The binder covers a surface of octopus dynein light chain made up of an exposed β-strand edge, the aromatic and aliphatic side chains beside it, and nearby acidic residues. It is a nanobody, numbered here sequentially along its chain rather than by an antibody scheme.

Target sequence: MAEPTEKKEAEQKAALPGYALVKYSDMVPEMKTETLELVIVACEKFVDNNELAARSIKEAMDKKFKGRWHVVVGEGFGFEITYELHKLLYLFFGGNLAILIWNM

Starting binder: EVQLVESGGGLVQPGGSLRLSCTASGMIFNIIRIGWYRQAPGNQRELAATIVFGSIKGYADSVKGRFTISRDKNTVYLQMNSLKPEDTAVYYCHLLQDLGSRSPGEYWGQGTQVTVSS

In silico complex, binder last:
Amino acid sequence: MAEPTEKKEAEQKAALPGYALVKYSDMVPEMKTETLELVIVACEKFVDNNELAARSIKEAMDKKFKGRWHVVVGEGFGFEITYELHKLLYLFFGGNLAILIWNM
Amino acid sequence: EVQLVESGGGLVQPGGSLRLSCTASGMIFNIIRIGWYRQAPGNQRELAATIVFGSIKGYADSVKGRFTISRDKNTVYLQMNSLKPEDTAVYYCHLLQDLGSRSPGEYWGQGTQVTVSS
Repeated sequence: MAEPTEKKEAEQKAALPGYALVKYSDMVPEMKTETLELVIVACEKFVDNNELAARSIKEAMDKKFKGRWHVVVGEGFGFEITYELHKLLYLFFGGNLAILIWNM
Repeated sequence: EVQLVESGGGLVQPGGSLRLSCTASGMIFNIIRIGWYRQAPGNQRELAATIVFGSIKGYADSVKGRFTISRDKNTVYLQMNSLKPEDTAVYYCHLLQDLGSRSPGEYWGQGTQVTVSS
């Protein structure tokens, strides 16, 4: 049955940070955990719509934490950014989707 | 083995500028981050500015807009403008690199004194 197996795998992915591979973060532990949860929910909800995933993450981050957050979601992008220390998260979701989140 | 040598510290009046340099030598592989910590008398060492993966530049709120970090090959620079007495500290170069399957390598310079005084 694909339904029970898919739900079980999705729940395991949400419970196992290994499906989200953090490349770098200097966020404090609570912020990092909450931000990861927001990212996972957004990327699972907006499959194949990176703009909506990025917008969803940004809106949630702006509401939950102070400052103005910036979010990029995509594959194969370059970047050059400046950020305020302790407000950066860079990760890969599902092996190839890169998410870059920072506050400035 | 990695060695970090800082230079460029000194005495400057408030509003002045200094440019720190840090040259890394030795067995350098994949730099995770390189940057500058500072320690004022009686305070804990704090991160002031850093470069992560070559293209992510981070600044403490107290120095953003006044300090600019840059890197050319194995030399990292800190341009410090509009210096304030509160910037007085020993500035330490810090490098963290990926050594493969082991813990990251962490390296510190000896420090260079920056004094901002009237």

Every structure and effect described here comes from computer prediction, and none has been measured.

At the start, the binder's CDR2 runs alongside the target strand, forming backbone hydrogen bonds with target Ile81, Tyr83 and Leu85. Residues from CDR1 and CDR2 gather around target Tyr24. Each candidate is compared with the parent, the best design so far.

## S55M and Y59L

Binder Ser55 touches target Phe79 and Glu80, and its backbone bonds to Ile81. Binder Tyr59 lies against Thr82, with backbone bonds to Tyr83 and Leu85. Does the S55M/Y59L candidate gain or lose affinity?

Prediction: It gains affinity and becomes the parent.

Both new residues keep the old contacts. Elsewhere, binder Lys57 reaches Thr82 and Asp61 reaches Glu84, while Ile32 leaves Tyr24 and Phe53 leaves Tyr90. Nonpolar, nonaromatic side chains may suit these sites, but neither swap can be credited alone.

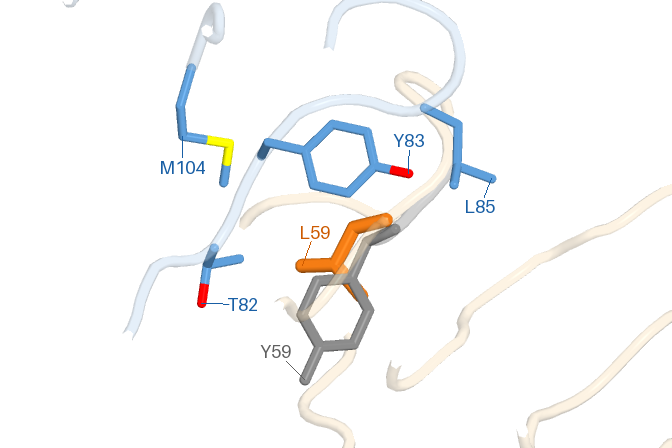
Y59L beside target Thr82, Tyr83, Leu85 and Met104, with the old side chain gray, the new one orange and target residues blue. Only one of the repeated predictions is pictured each time, with dashes for its possible hydrogen bonds; the discussion ignores those that don't recur across predictions.

## I56R

Binder Ile56 sits among target Phe79, Ile81, Tyr83 and Leu88. What does I56R do to recognition?

Prediction: Recognition suffers badly, and the parent stays.

No reliable binding pose emerges. Arginine probably fits poorly because burying its charge among these largely nonpolar side chains is costly.

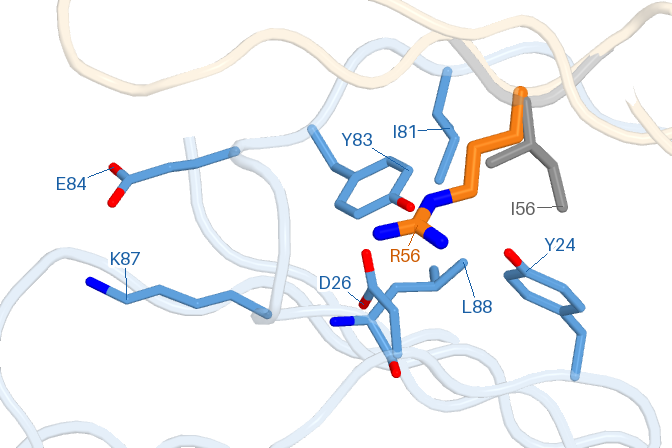
I56R laid onto the parent's pose, near target Ile81, Tyr83 and Leu88.

## V52N

Binder Val52 rests against target Tyr24. Would V52N improve on the parent?

Prediction: No, it is a large setback.

Asn52 still touches Tyr24, but binder Arg33 loses its hydrogen bond to that tyrosine, and Phe53 loses contact with target Lys23. A polar amide may be a poor substitute for valine's compact, greasy surface.

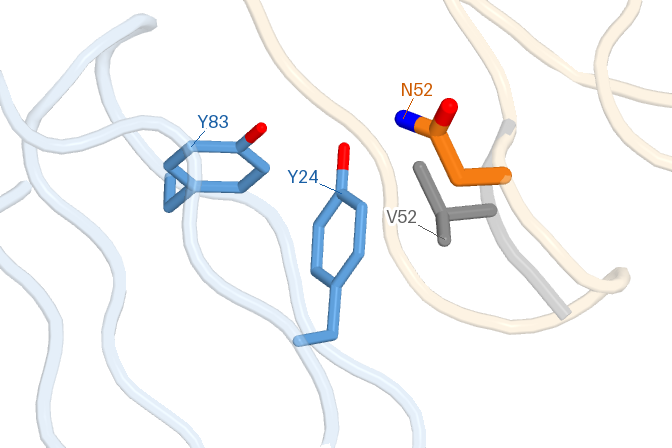
V52N beside target Tyr24 and Tyr83.

## F53Y and K57Y

Binder Phe53 contacts target Lys23 and Tyr24. Binder Lys57 forms a salt bridge with Glu80, touches Thr82 and bonds through its backbone to Ile81 and Tyr83. Would F53Y with K57Y be a step backward?

Prediction: Yes, binding worsens, so neither swap is kept.

Tyr53 keeps the same neighbours. Tyr57 retains the backbone bonds and lies against Glu80, Ile81 and Thr82, but cannot form the salt bridge. That loss is a plausible cause, though the paired swaps leave it unproven.

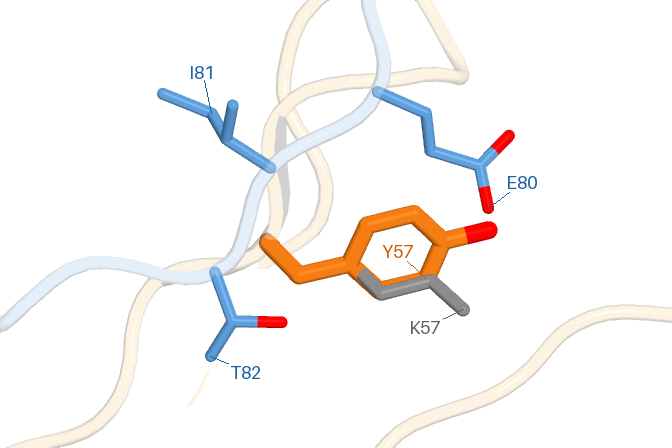
K57Y beside target Glu80, Ile81 and Thr82.

## I56F

The parent's Ile56 occupies the pocket lined by target Phe79, Ile81, Tyr83 and Leu88. Does I56F raise or lower affinity?

Prediction: Affinity rises, and this candidate becomes the parent.

Phe56 keeps those contacts and also reaches target Tyr24, Tyr90 and Leu100. The larger ring appears to fill the hydrophobic pocket more completely. The gain comes even though binder Arg33 loses its hydrogen bond to Tyr24, Phe53 leaves Lys23 and Met55 leaves Glu80.

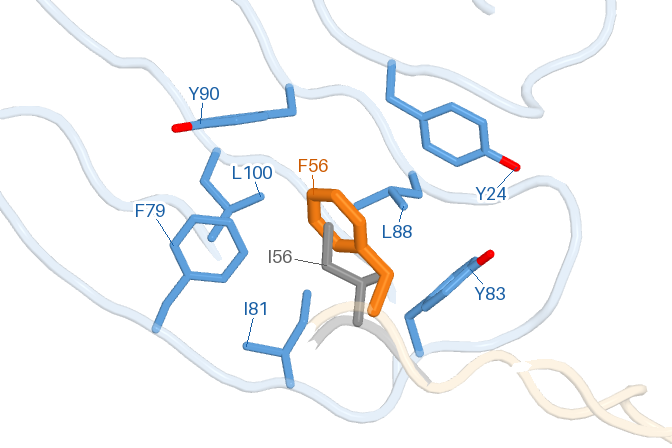
I56F among target Tyr24, Phe79, Ile81, Tyr83, Leu88, Tyr90 and Leu100.

## F53G and L59Y

Binder Phe53 now touches only target Tyr24. Binder Leu59 meets Thr82 and makes backbone bonds to Tyr83 and Leu85. How do F53G and L59Y together affect recognition?

Prediction: Recognition suffers greatly, and the parent stands.

Gly53 has no lasting contact with the target, while Tyr59 keeps leucine's contacts. Removing the ring at 53 sacrifices packing and may loosen the loop, but the return to tyrosine at 59 could contribute too.

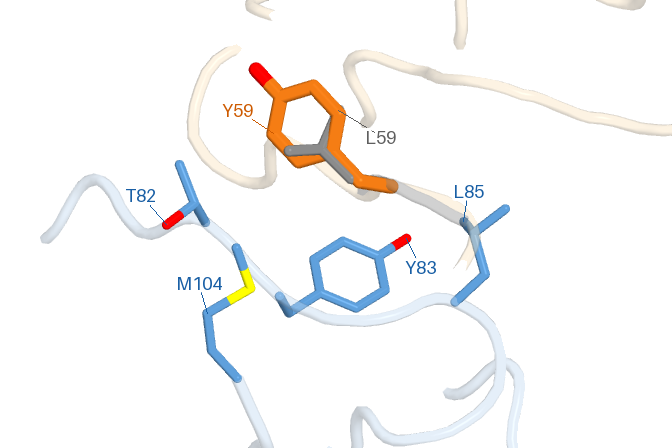
L59Y near target Thr82, Tyr83, Leu85 and Met104, with the parent laid onto the new pose.

## K57T

Binder Lys57 pairs its charge with target Glu80 while lying along the strand by Thr82. Would K57T give us a better binder?

Prediction: No, it is a setback.

Thr57 preserves the Thr82 contact and the backbone bonds to Ile81 and Tyr83. Only the salt bridge disappears, which suggests that the charge pair adds something beyond strand pairing.

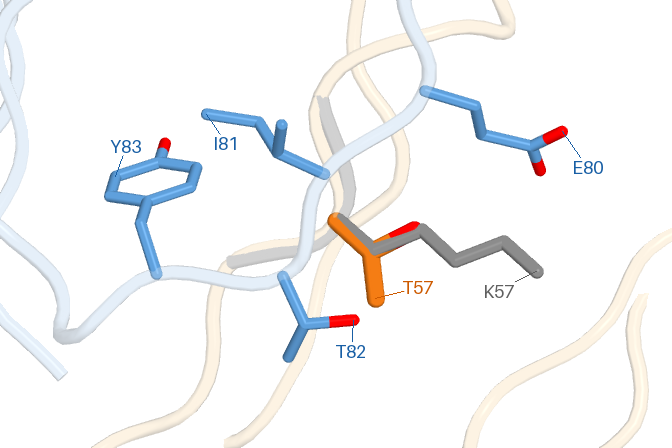
K57T beside target Glu80, Ile81, Thr82 and Tyr83.

## L59F

Binder Leu59 leans on target Thr82, its backbone paired with Tyr83 and Leu85. Does L59F take the binder backward?

Prediction: Yes, binding weakens.

Phe59 holds the same contacts, but binder Phe56 loses touch with Tyr24 and Lys57 with Thr82. The bulky ring may nudge the neighbouring CDR2 residues out of position.

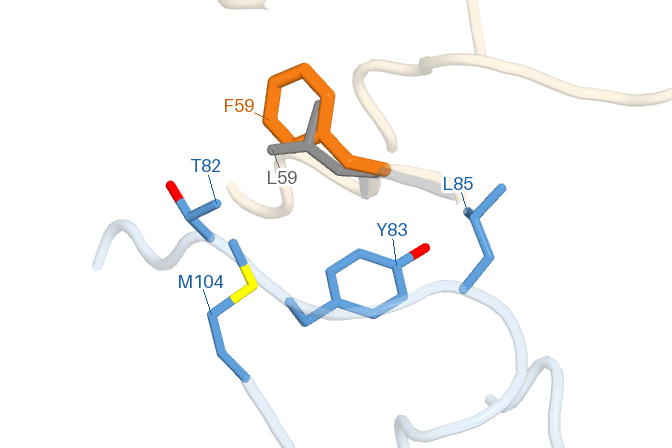
L59F beside target Thr82, Tyr83, Leu85 and Met104.

## L59I

The same binder leucine, next to target Thr82, now gives way to its isomer. Does L59I gain or lose affinity?

Prediction: There is no clear gain or loss, so Leu59 stays.

Ile59 keeps the backbone bonds to Tyr83 and Leu85 but no longer touches Thr82. That contact seems dispensable, and a medium-sized aliphatic side chain may be all this position needs.

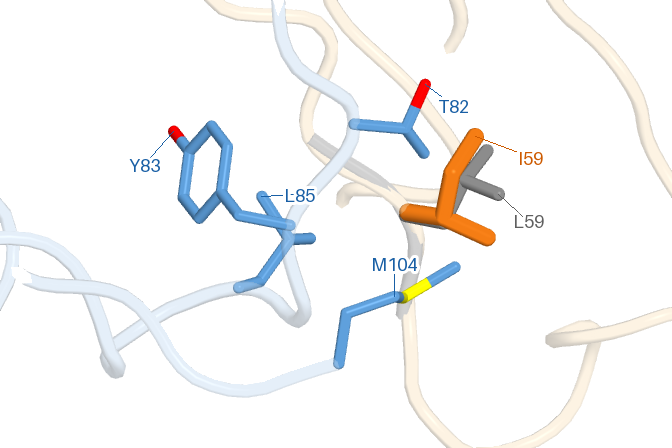
L59I beside target Thr82, Tyr83, Leu85 and Met104.

## M55K and K57W

Binder Met55 lies against target Phe79, with a backbone bond to Ile81, and binder Lys57 holds the salt bridge to Glu80. What happens to recognition with M55K and K57W?

Prediction: Recognition falls sharply, and both swaps are dropped.

Lys55 keeps methionine's contacts. Trp57 maintains the strand pairing, touches Glu80, Ile81 and Thr82, and trades the salt bridge for a hydrogen bond to Glu80. Binder Phe56 also loses Leu100. The missing charge pair, the new charge beside Phe79, or both could be responsible.

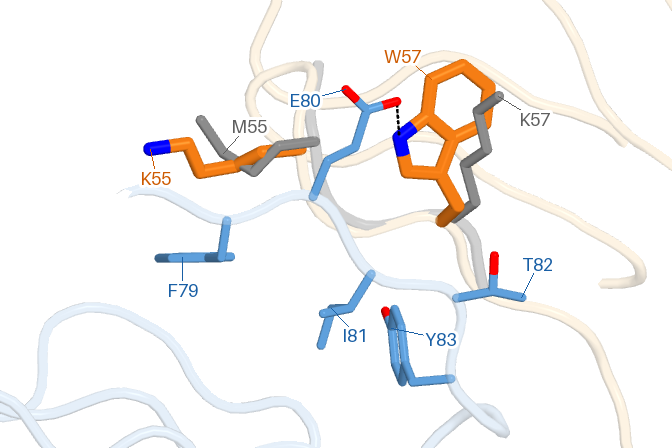
K57W and M55K along target Phe79 to Tyr83, with the parent laid onto the new pose.

## G58I

Binder Gly58 only grazes target Tyr83 and Leu85. Would G58I be an improvement?

Prediction: No, it is a major setback.

The candidate has no dependable pose. Gly58 sits between residues that pair with the target strand, so a branched side chain may crowd the target or distort the backbone there. Slight contact need not mean spare room.

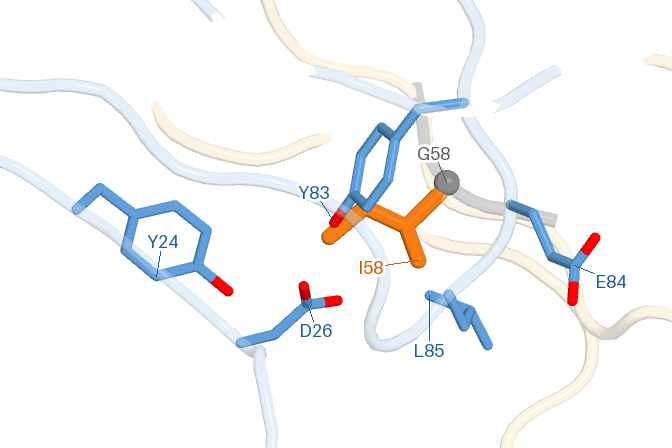
G58I laid onto the parent's pose, near target Tyr83, Glu84 and Leu85.

## F53Y

Binder Phe53 rests on target Tyr24. Is F53Y, made alone, a step backward?

Prediction: No, it is more like standing still, and the parent is retained.

Tyr53 still meets Tyr24, although binder Phe56 slips away from Leu100. The added hydroxyl seems tolerated. This points toward K57Y as the trouble in the earlier pair, though that pair was made on a different parent.

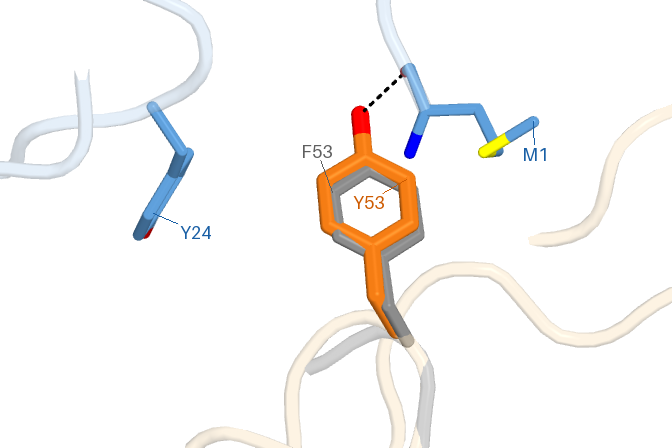
F53Y with target Met1 and Tyr24, the parent laid onto the new pose.

## M55T and F56I

Binder Met55 touches target Phe79, while binder Phe56 spans the pocket from Ile81 to Tyr90 and Leu100. Do M55T and F56I together raise or lower affinity?

Prediction: Affinity drops, so the parent stays.

Thr55 keeps methionine's contacts, adds a hydrogen bond to the Phe79 backbone and touches Glu80. Binder Arg33 regains its bond to Tyr24, and Phe53 returns to Lys23. Ile56, however, falls short of Tyr24, Tyr90 and Leu100. Given the earlier result for I56F alone, the emptier pocket is the likely cause, and threonine's own effect is unresolved.

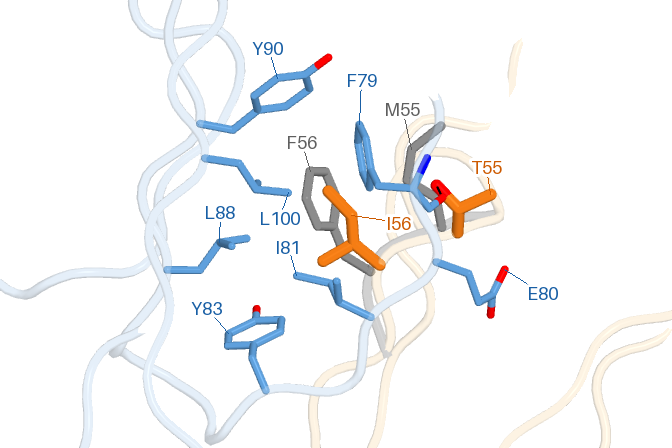
F56I and M55T near target Phe79, Glu80, Ile81, Tyr83, Leu88, Tyr90 and Leu100.

## V52I and F56S

Binder Val52 and Phe56 both contact target Tyr24, with Phe56 also filling the pocket. How does recognition respond to V52I with F56S?

Prediction: Recognition deteriorates severely.

Ile52 adds contact with Tyr83, but Ser56 touches only Ile81, hydrogen bonding to its backbone. Binder Phe53 reaches Phe79, while Met55 shifts to Glu80, losing Phe79 and its backbone bond to Ile81. The Lys57 salt bridge also breaks. Vacating the pocket probably unsettles the loop, although V52I may share the blame.

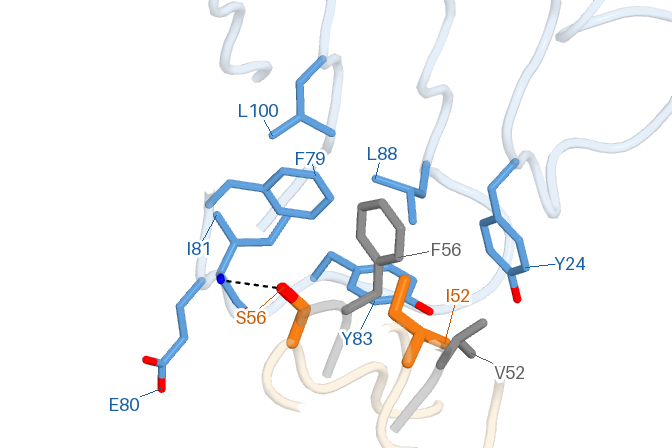
F56S and V52I near target Tyr24, Phe79, Ile81, Tyr83 and Leu88.

## V52I and F56Q

Again the parent has Val52 against target Tyr24 and Phe56 in the pocket. Would V52I with F56Q improve on it?

Prediction: No, it is a large setback.

No trustworthy pose is found. Glutamine is longer than serine but still polar, so it probably suits the hydrophobic lining poorly. The effect of V52I again cannot be separated.

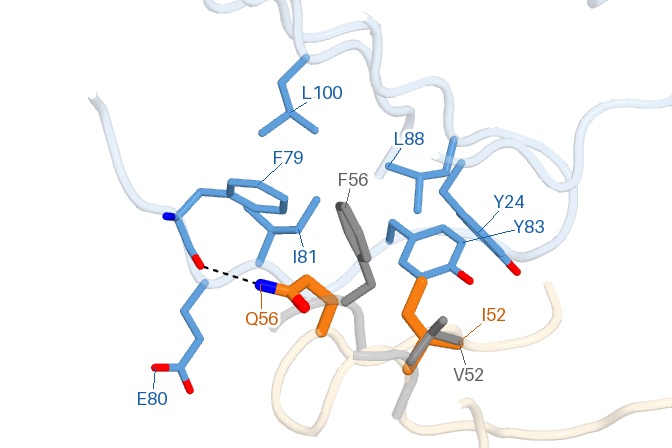
F56Q and V52I laid near target Tyr24, Phe79, Ile81, Tyr83 and Leu88.

## V52Y

Binder Val52 offers a small nonpolar surface to target Tyr24. Would V52Y be a step backward?

Prediction: Yes, binding worsens, and Val52 stays.

Tyr52 still touches Tyr24, so the contacts do not explain the decline. Together with V52N, it hints that this site prefers something both compact and nonpolar.

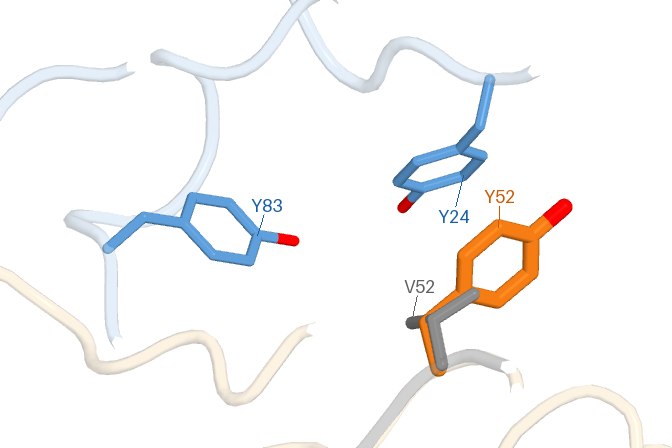
V52Y beside target Tyr24 and Tyr83.

## What the target asks of a binder

The best design carries S55M, I56F and Y59L. It has a confidently modelled interface and is predicted to bind far better than the starting nanobody.

Final binder: EVQLVESGGGLVQPGGSLRLSCTASGMIFNIIRIGWYRQAPGNQRELAATIVFGMFKGLADSVKGRFTISRDKNTVYLQMNSLKPEDTAVYYCHLLQDLGSRSPGEYWGQGTQVTVSS

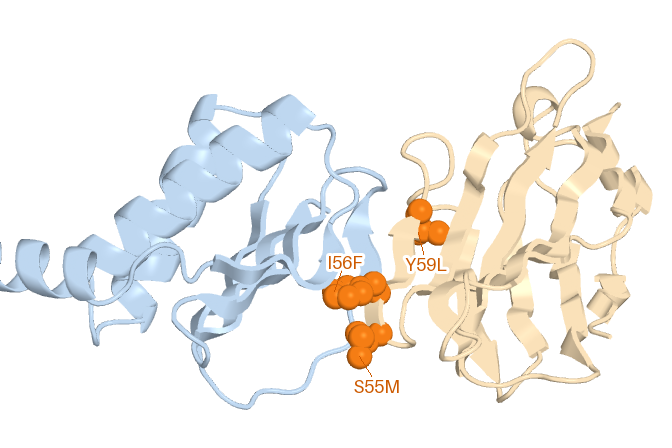
The final complex, with the target pale blue, the binder pale orange and the side chains that differ from the start as orange spheres.

The predictions favor a CDR2 that pairs its backbone with target Ile81, Tyr83 and Leu85 and places phenylalanine at binder position 56, in the adjoining hydrophobic pocket. Along that strand they favor lysine at 57 for target Glu80, glycine at 58, and leucine or isoleucine at 59. Methionine at 55 fits against Phe79, though its separate contribution is unknown.

Against target Tyr24, the preferred arrangement is valine at binder position 52 and phenylalanine or tyrosine at 53. Binder framework residues also contribute contacts, Leu47 with Leu85 and Lys64 with Glu84 and Met104, but these go untested, as does the like-charge pairing of binder Asp61 with target Glu84.

The predictions argue against charged or polar side chains at 56, losing the positive charge at 57, branched bulk at 58, an aromatic ring at 59, and asparagine or tyrosine at 52.